# Designing a nanobody against a RimK-like ATPgrasp N-terminal domain-containing protein

The target is a RimK-like ATPgrasp N-terminal domain-containing protein from Candidatus Bathyarchaeota archaeon.

Target sequence: MNYKYAVCAQPLIGHIATYKAFFGKCDSNDEKVNEISKKVYETFKIPICKLHMQHVDGETYLCGLQHLTLEEISPSDISAISSHISAILGRGEFN

Starting nanobody, numbered sequentially along the chain: DVQLVESGGGLVQPGGSLRLSCAASESPISLFPMAWYRQGPGEQRELVAVIYVLGTARYADSVKGRFTISRDNAKNMVYLLMSNLRPEDTAVYYCNRGPNGPWGQGTQVTVSS

All structures and outcomes here come from computation, not from measurement.

## S30L/L54V/R58Y/G98L

Problem: How do these changes, spread across the binder's three CDR loops, fare together?

Solution: The mutant ranks far lower, so the starting design remains the incumbent. Originally, binder L54 rests against target K39, F44 and L62, and binder R58 against target V56 and Y61, while binder S30 and G98 make little contact. The mutant has no reliable placement, and no single change can be blamed.

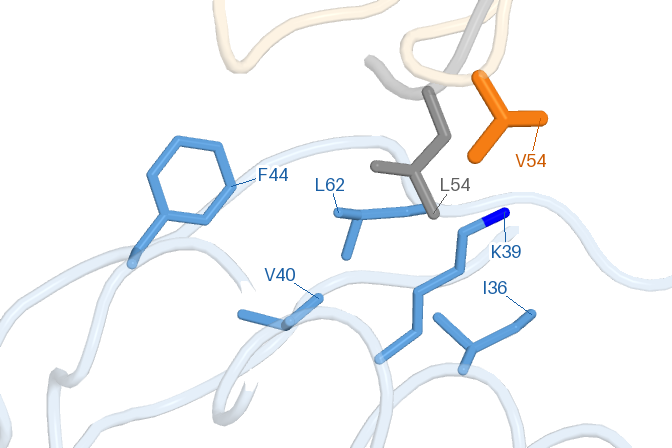
L54V near target K39, F44 and L62, with the old side chain gray, the new one orange and target residues blue. Dashes in these pictures mark polar contacts in a single prediction; the text counts only contacts that most of the models share.

## Y52I/L54I/R58Y/R97T

Problem: What happens when three CDR2 changes accompany a threonine in CDR3?

Solution: Computed binding drops sharply, leaving no convincing complex. Isoleucine cannot reproduce binder Y52's hydrogen bond to target Q54 or its aromatic packing against target Y61 and C63. That may matter, but so may the other changes.

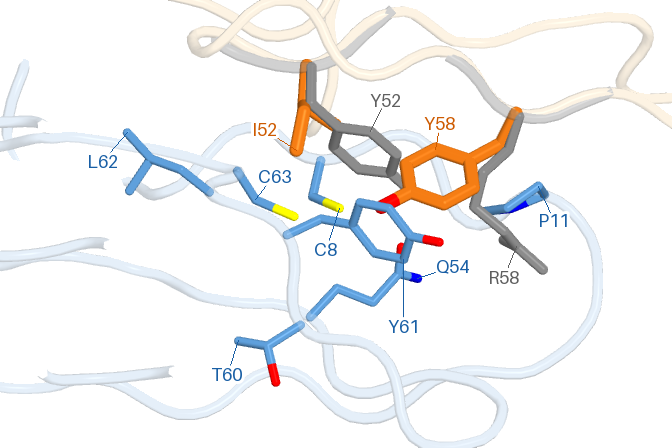
Y52I/R58Y overlaid on the earlier pose, near target Q54, Y61 and C63.

## R58T

Problem: What does a short, neutral threonine do at this CDR2 position?

Solution: It comes out behind in the prediction, and its placement is uncertain. Threonine probably lacks the reach that lets arginine lie against target V56 and Y61.

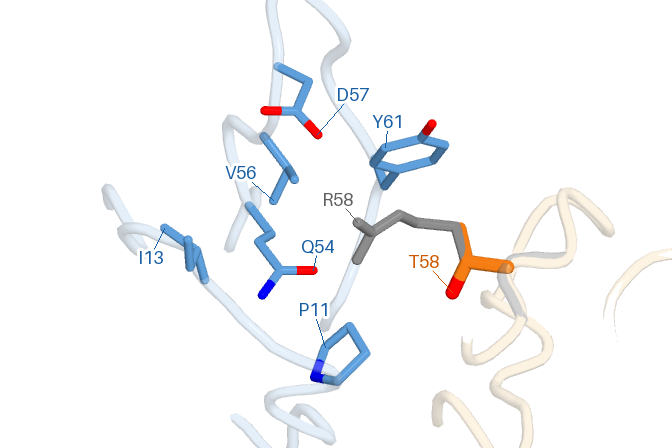
R58T overlaid on the earlier pose, near target V56 and Y61.

## R97M

Problem: How does methionine compare with arginine at the base of CDR3?

Solution: It ranks much lower. Binder R97 has no consistent contact with the target, and the mutant cannot be placed reliably, so contacts do not explain the loss.

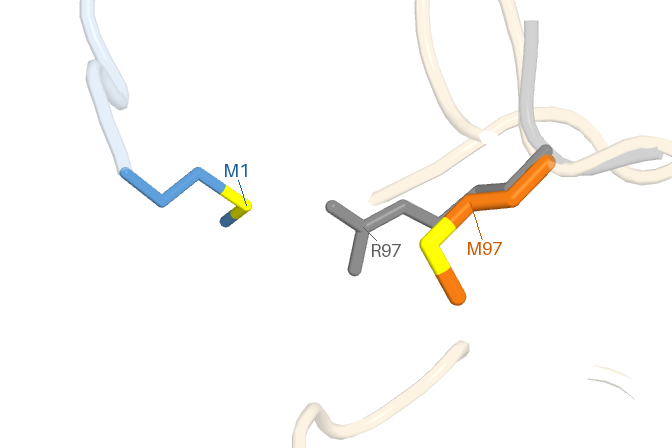
R97M overlaid on the earlier pose, with target M1.

## P33Y

Problem: What follows from replacing CDR1's proline with tyrosine?

Solution: Computed binding goes up greatly, and this mutant becomes the incumbent. Proline touches target C8 and C63; tyrosine meets target I13 and C63 and forms a backbone-to-backbone hydrogen bond with the latter. Proline lacks a backbone NH, so removing it may permit this pairing. As the binder shifts, its L31 gains a backbone hydrogen bond with target L65, while its Y37 and V50 reach target L12 and I13, respectively.

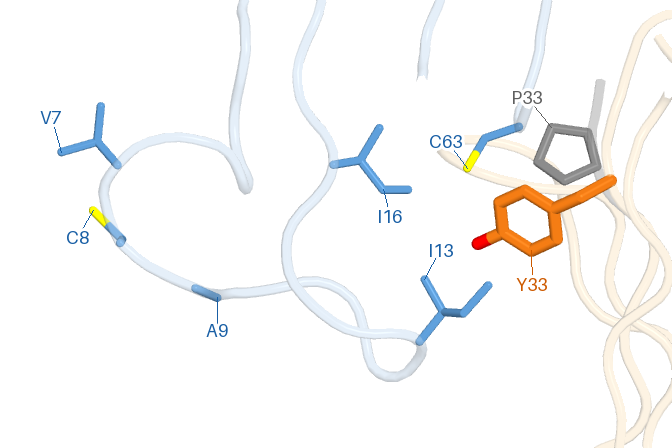
P33Y beside target C8, I13 and C63.

## R58K

Problem: What if position 58 keeps its positive charge as lysine?

Solution: The mutant ranks lower. In the incumbent, arginine lies against target V56 and Y61 and hydrogen-bonds to target Q54. Lysine retains only the Y61 contact in a shifted pose, suggesting that charge alone is insufficient.

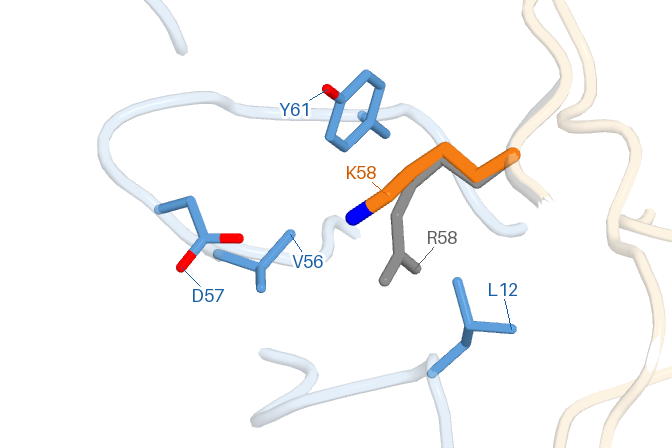
R58K near target V56 and Y61, with the old binder overlaid on the new pose.

## Y33T

Problem: How does a smaller hydroxyl-bearing residue fare at CDR1 position 33?

Solution: Computed binding goes down. Threonine keeps the backbone pairing with target C63 and adds another hydrogen bond there, but the pose moves, and binder positions 33 and 50 both lose target I13. The extra bond apparently cannot offset the lost packing.

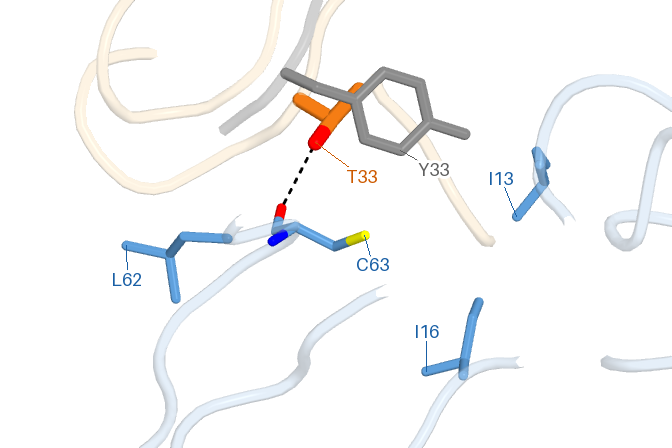
Y33T beside target I13 and C63.

## R58I

Problem: What does a branched hydrophobic side chain do at position 58?

Solution: It comes out far behind in the prediction. Isoleucine touches target L12 and Y61 but gives up target V56 and the Q54 hydrogen bond, while binder W103 loses target L12. Arginine's length and polar tip may both matter.

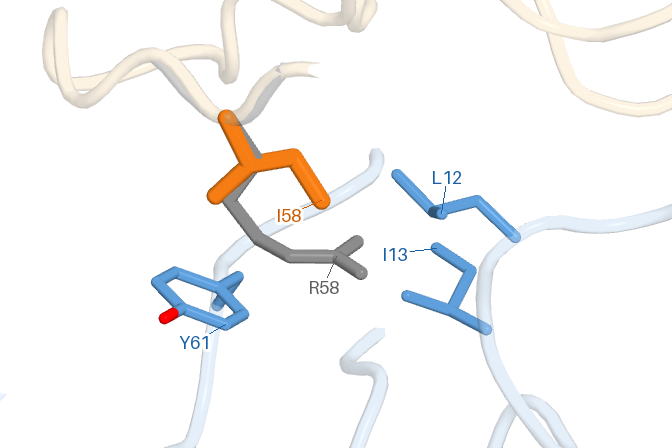
R58I near target L12 and Y61, with the old binder overlaid on the new pose.

## L31W

Problem: What happens when CDR1's leucine grows into tryptophan?

Solution: The mutant ranks higher and is carried forward. Tryptophan preserves leucine's contacts with target F44 and L65, including the backbone hydrogen bond, and extends to target I46, Q66 and H67. Its broad ring seems to cover this partly hydrophobic surface better. Binder V53 also reaches target L65 as the pose adjusts.

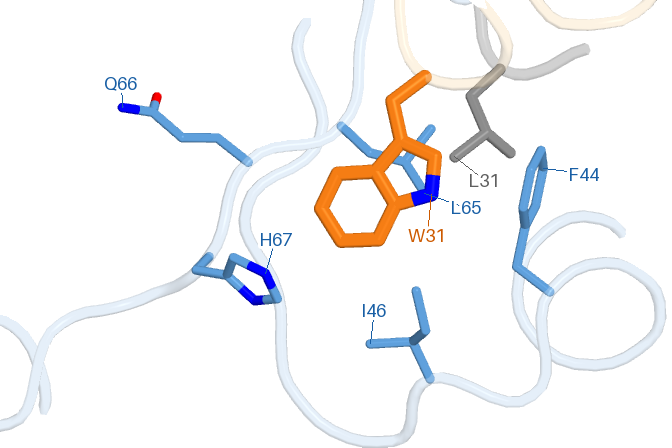
L31W among target F44, I46, L65, Q66 and H67.

## N100I

Problem: How does a polar-to-hydrophobic change in CDR3 fare?

Solution: The prediction is essentially unchanged, and the incumbent stays. Asparagine only grazes target Y5, and isoleucine finds no lasting partner, so little appears to be lost or gained.

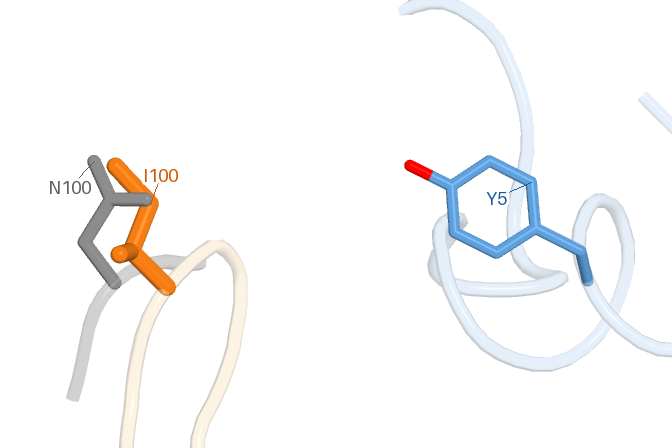
N100I with target Y5.

## V53Y

Problem: What happens when CDR2's valine at position 53 grows into tyrosine?

Solution: Computed binding falls steeply. Valine sits against target F44, L62, C63 and L65, pairing its backbone with L62. The mutant has no dependable pose, perhaps because the ring crowds this site and disrupts the pairing.

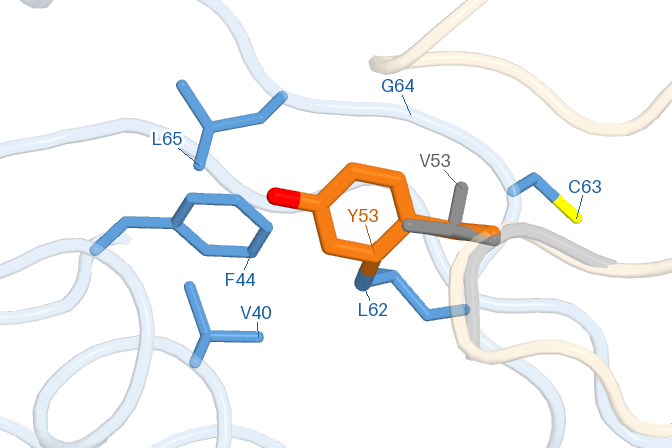
V53Y among target F44, L62, C63 and L65.

## F32D/R58G/P99V/G101S

Problem: What comes of adding an acid to CDR1, a glycine to CDR2 and two changes to CDR3?

Solution: The combination ranks lower. Where phenylalanine only brushes the target, binder D32 forms a salt bridge with target K4 and a hydrogen bond with target Y5. Binder V99 meets target K4 and A9, and binder S101 stays unengaged. However, glycine loses arginine's contacts with target V56 and Y61, which may outweigh the gains, though the effects cannot be separated.

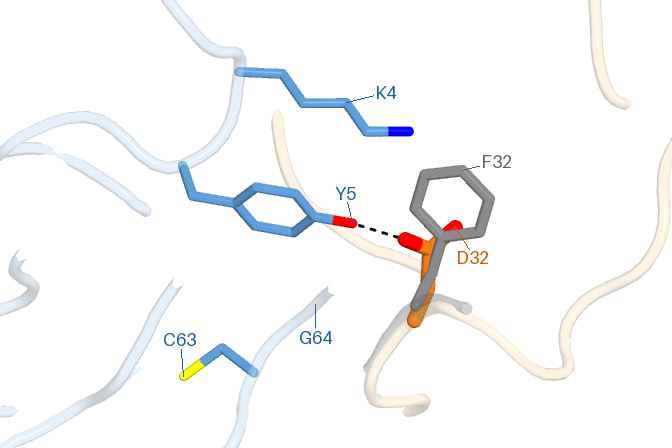
F32D with target K4, Y5, C63 and G64.

## Y33M

Problem: How does flexible methionine compare with tyrosine at position 33?

Solution: They come out about level in the prediction, so tyrosine stays. Both touch target C63 and pair with its backbone, suggesting that an aromatic ring is optional here.

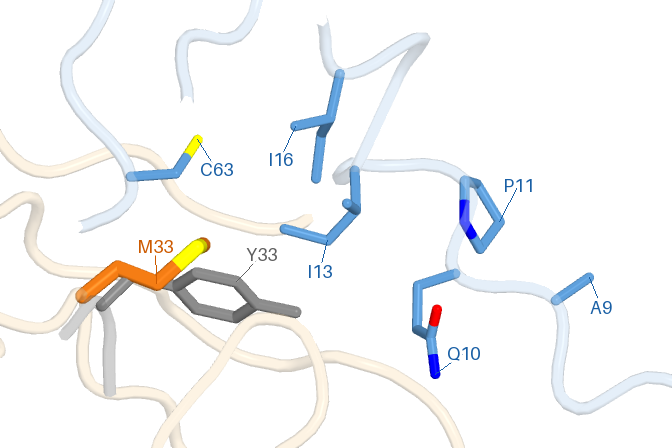
Y33M beside target I13 and C63.

## L54V

Problem: What does shortening this CDR2 leucine do on its own?

Solution: Computed binding goes down. Leucine reaches target K39 and L62, whereas valine reaches only K39, probably leaving the hydrophobic surface less well covered.

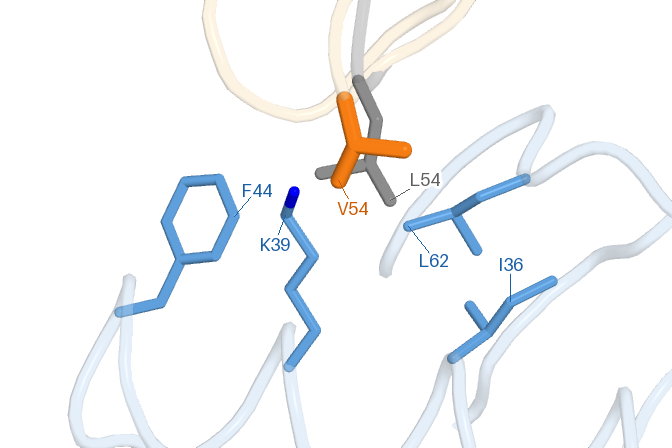
L54V near target K39 and L62.

## F32Y/L54F/T56S/P99L

Problem: How do these uncharged replacements across all three loops fare?

Solution: The mutant comes out ahead in the prediction and becomes the incumbent. Binder F54 keeps target K39 and L62 and adds V40, T43 and F44 on the target helix, a plausible fit for a larger hydrophobic group. Binder L99 meets target H52 and G64, where proline only skims target A9. Binder S56 still touches target Y61, and binder Y32 remains peripheral. In the shifted pose, binder R58 hydrogen-bonds to target L12's backbone, while binder V53 loses target C63. Credit belongs to the combination.

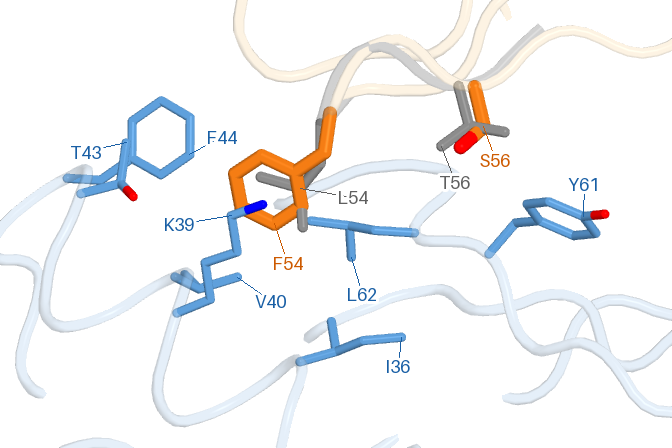
L54F/T56S near target K39, V40, T43, F44 and Y61.

## W31D/F54D/R58Y/L99T

Problem: What happens when two aromatics become aspartates, alongside changes at 58 and 99?

Solution: The mutant ranks far lower and has no trustworthy placement. Short, charged aspartates probably suit the hydrophobic surface around target F44 poorly, but replacing binder R58 and L99 could also contribute.

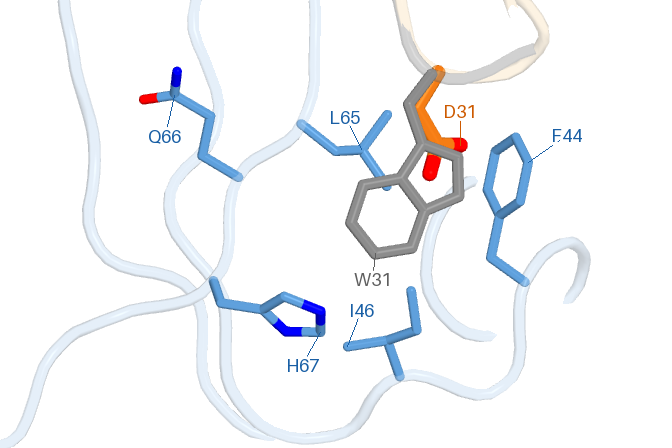
W31D overlaid on the earlier pose, near target F44, I46 and L65.

## The final design: L31W/F32Y/P33Y/L54F/T56S/P99L

The best design ranks far higher than the start, and its interface is predicted with confidence.

Final sequence: DVQLVESGGGLVQPGGSLRLSCAASESPISWYYMAWYRQGPGEQRELVAVIYVFGSARYADSVKGRFTISRDNAKNMVYLLMSNLRPEDTAVYYCNRGLNGPWGQGTQVTVSS

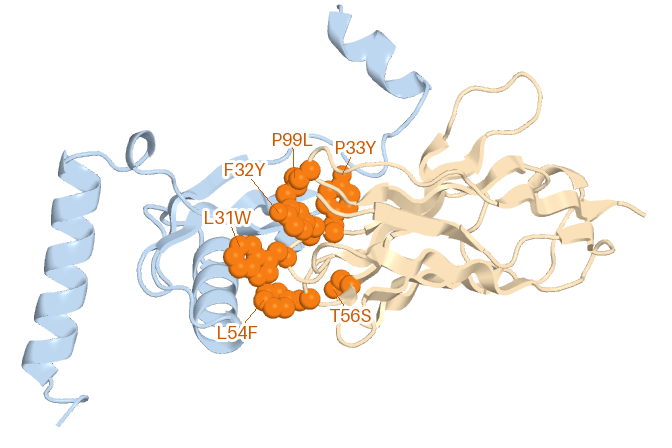
The final complex, with the target pale blue, the binder pale orange and side chains that differ from the start as orange spheres.

## What this target wants

The predictions favor backbone hydrogen bonds from binder positions 31, 33 and 53 to target strand residues L65, C63 and L62, respectively, surrounded by hydrophobic packing. They prefer tryptophan at 31, tyrosine or methionine at 33, and compact valine at 53. Binder position 54 appears to want a large hydrophobic side chain against the target helix, although phenylalanine is tested only in combination.

At binder position 58, arginine beside target V56 and Y61 outranks every single replacement tried. Binder L47, V50 and Y52 cover the target's L12–I13 loop segment, and binder L99 adds packing against target H52 and G64.

On the binder, the predictions discourage proline or threonine at 33, tyrosine at 53, valine at 54, methionine at 97 and, less certainly, acids at 31 and 54.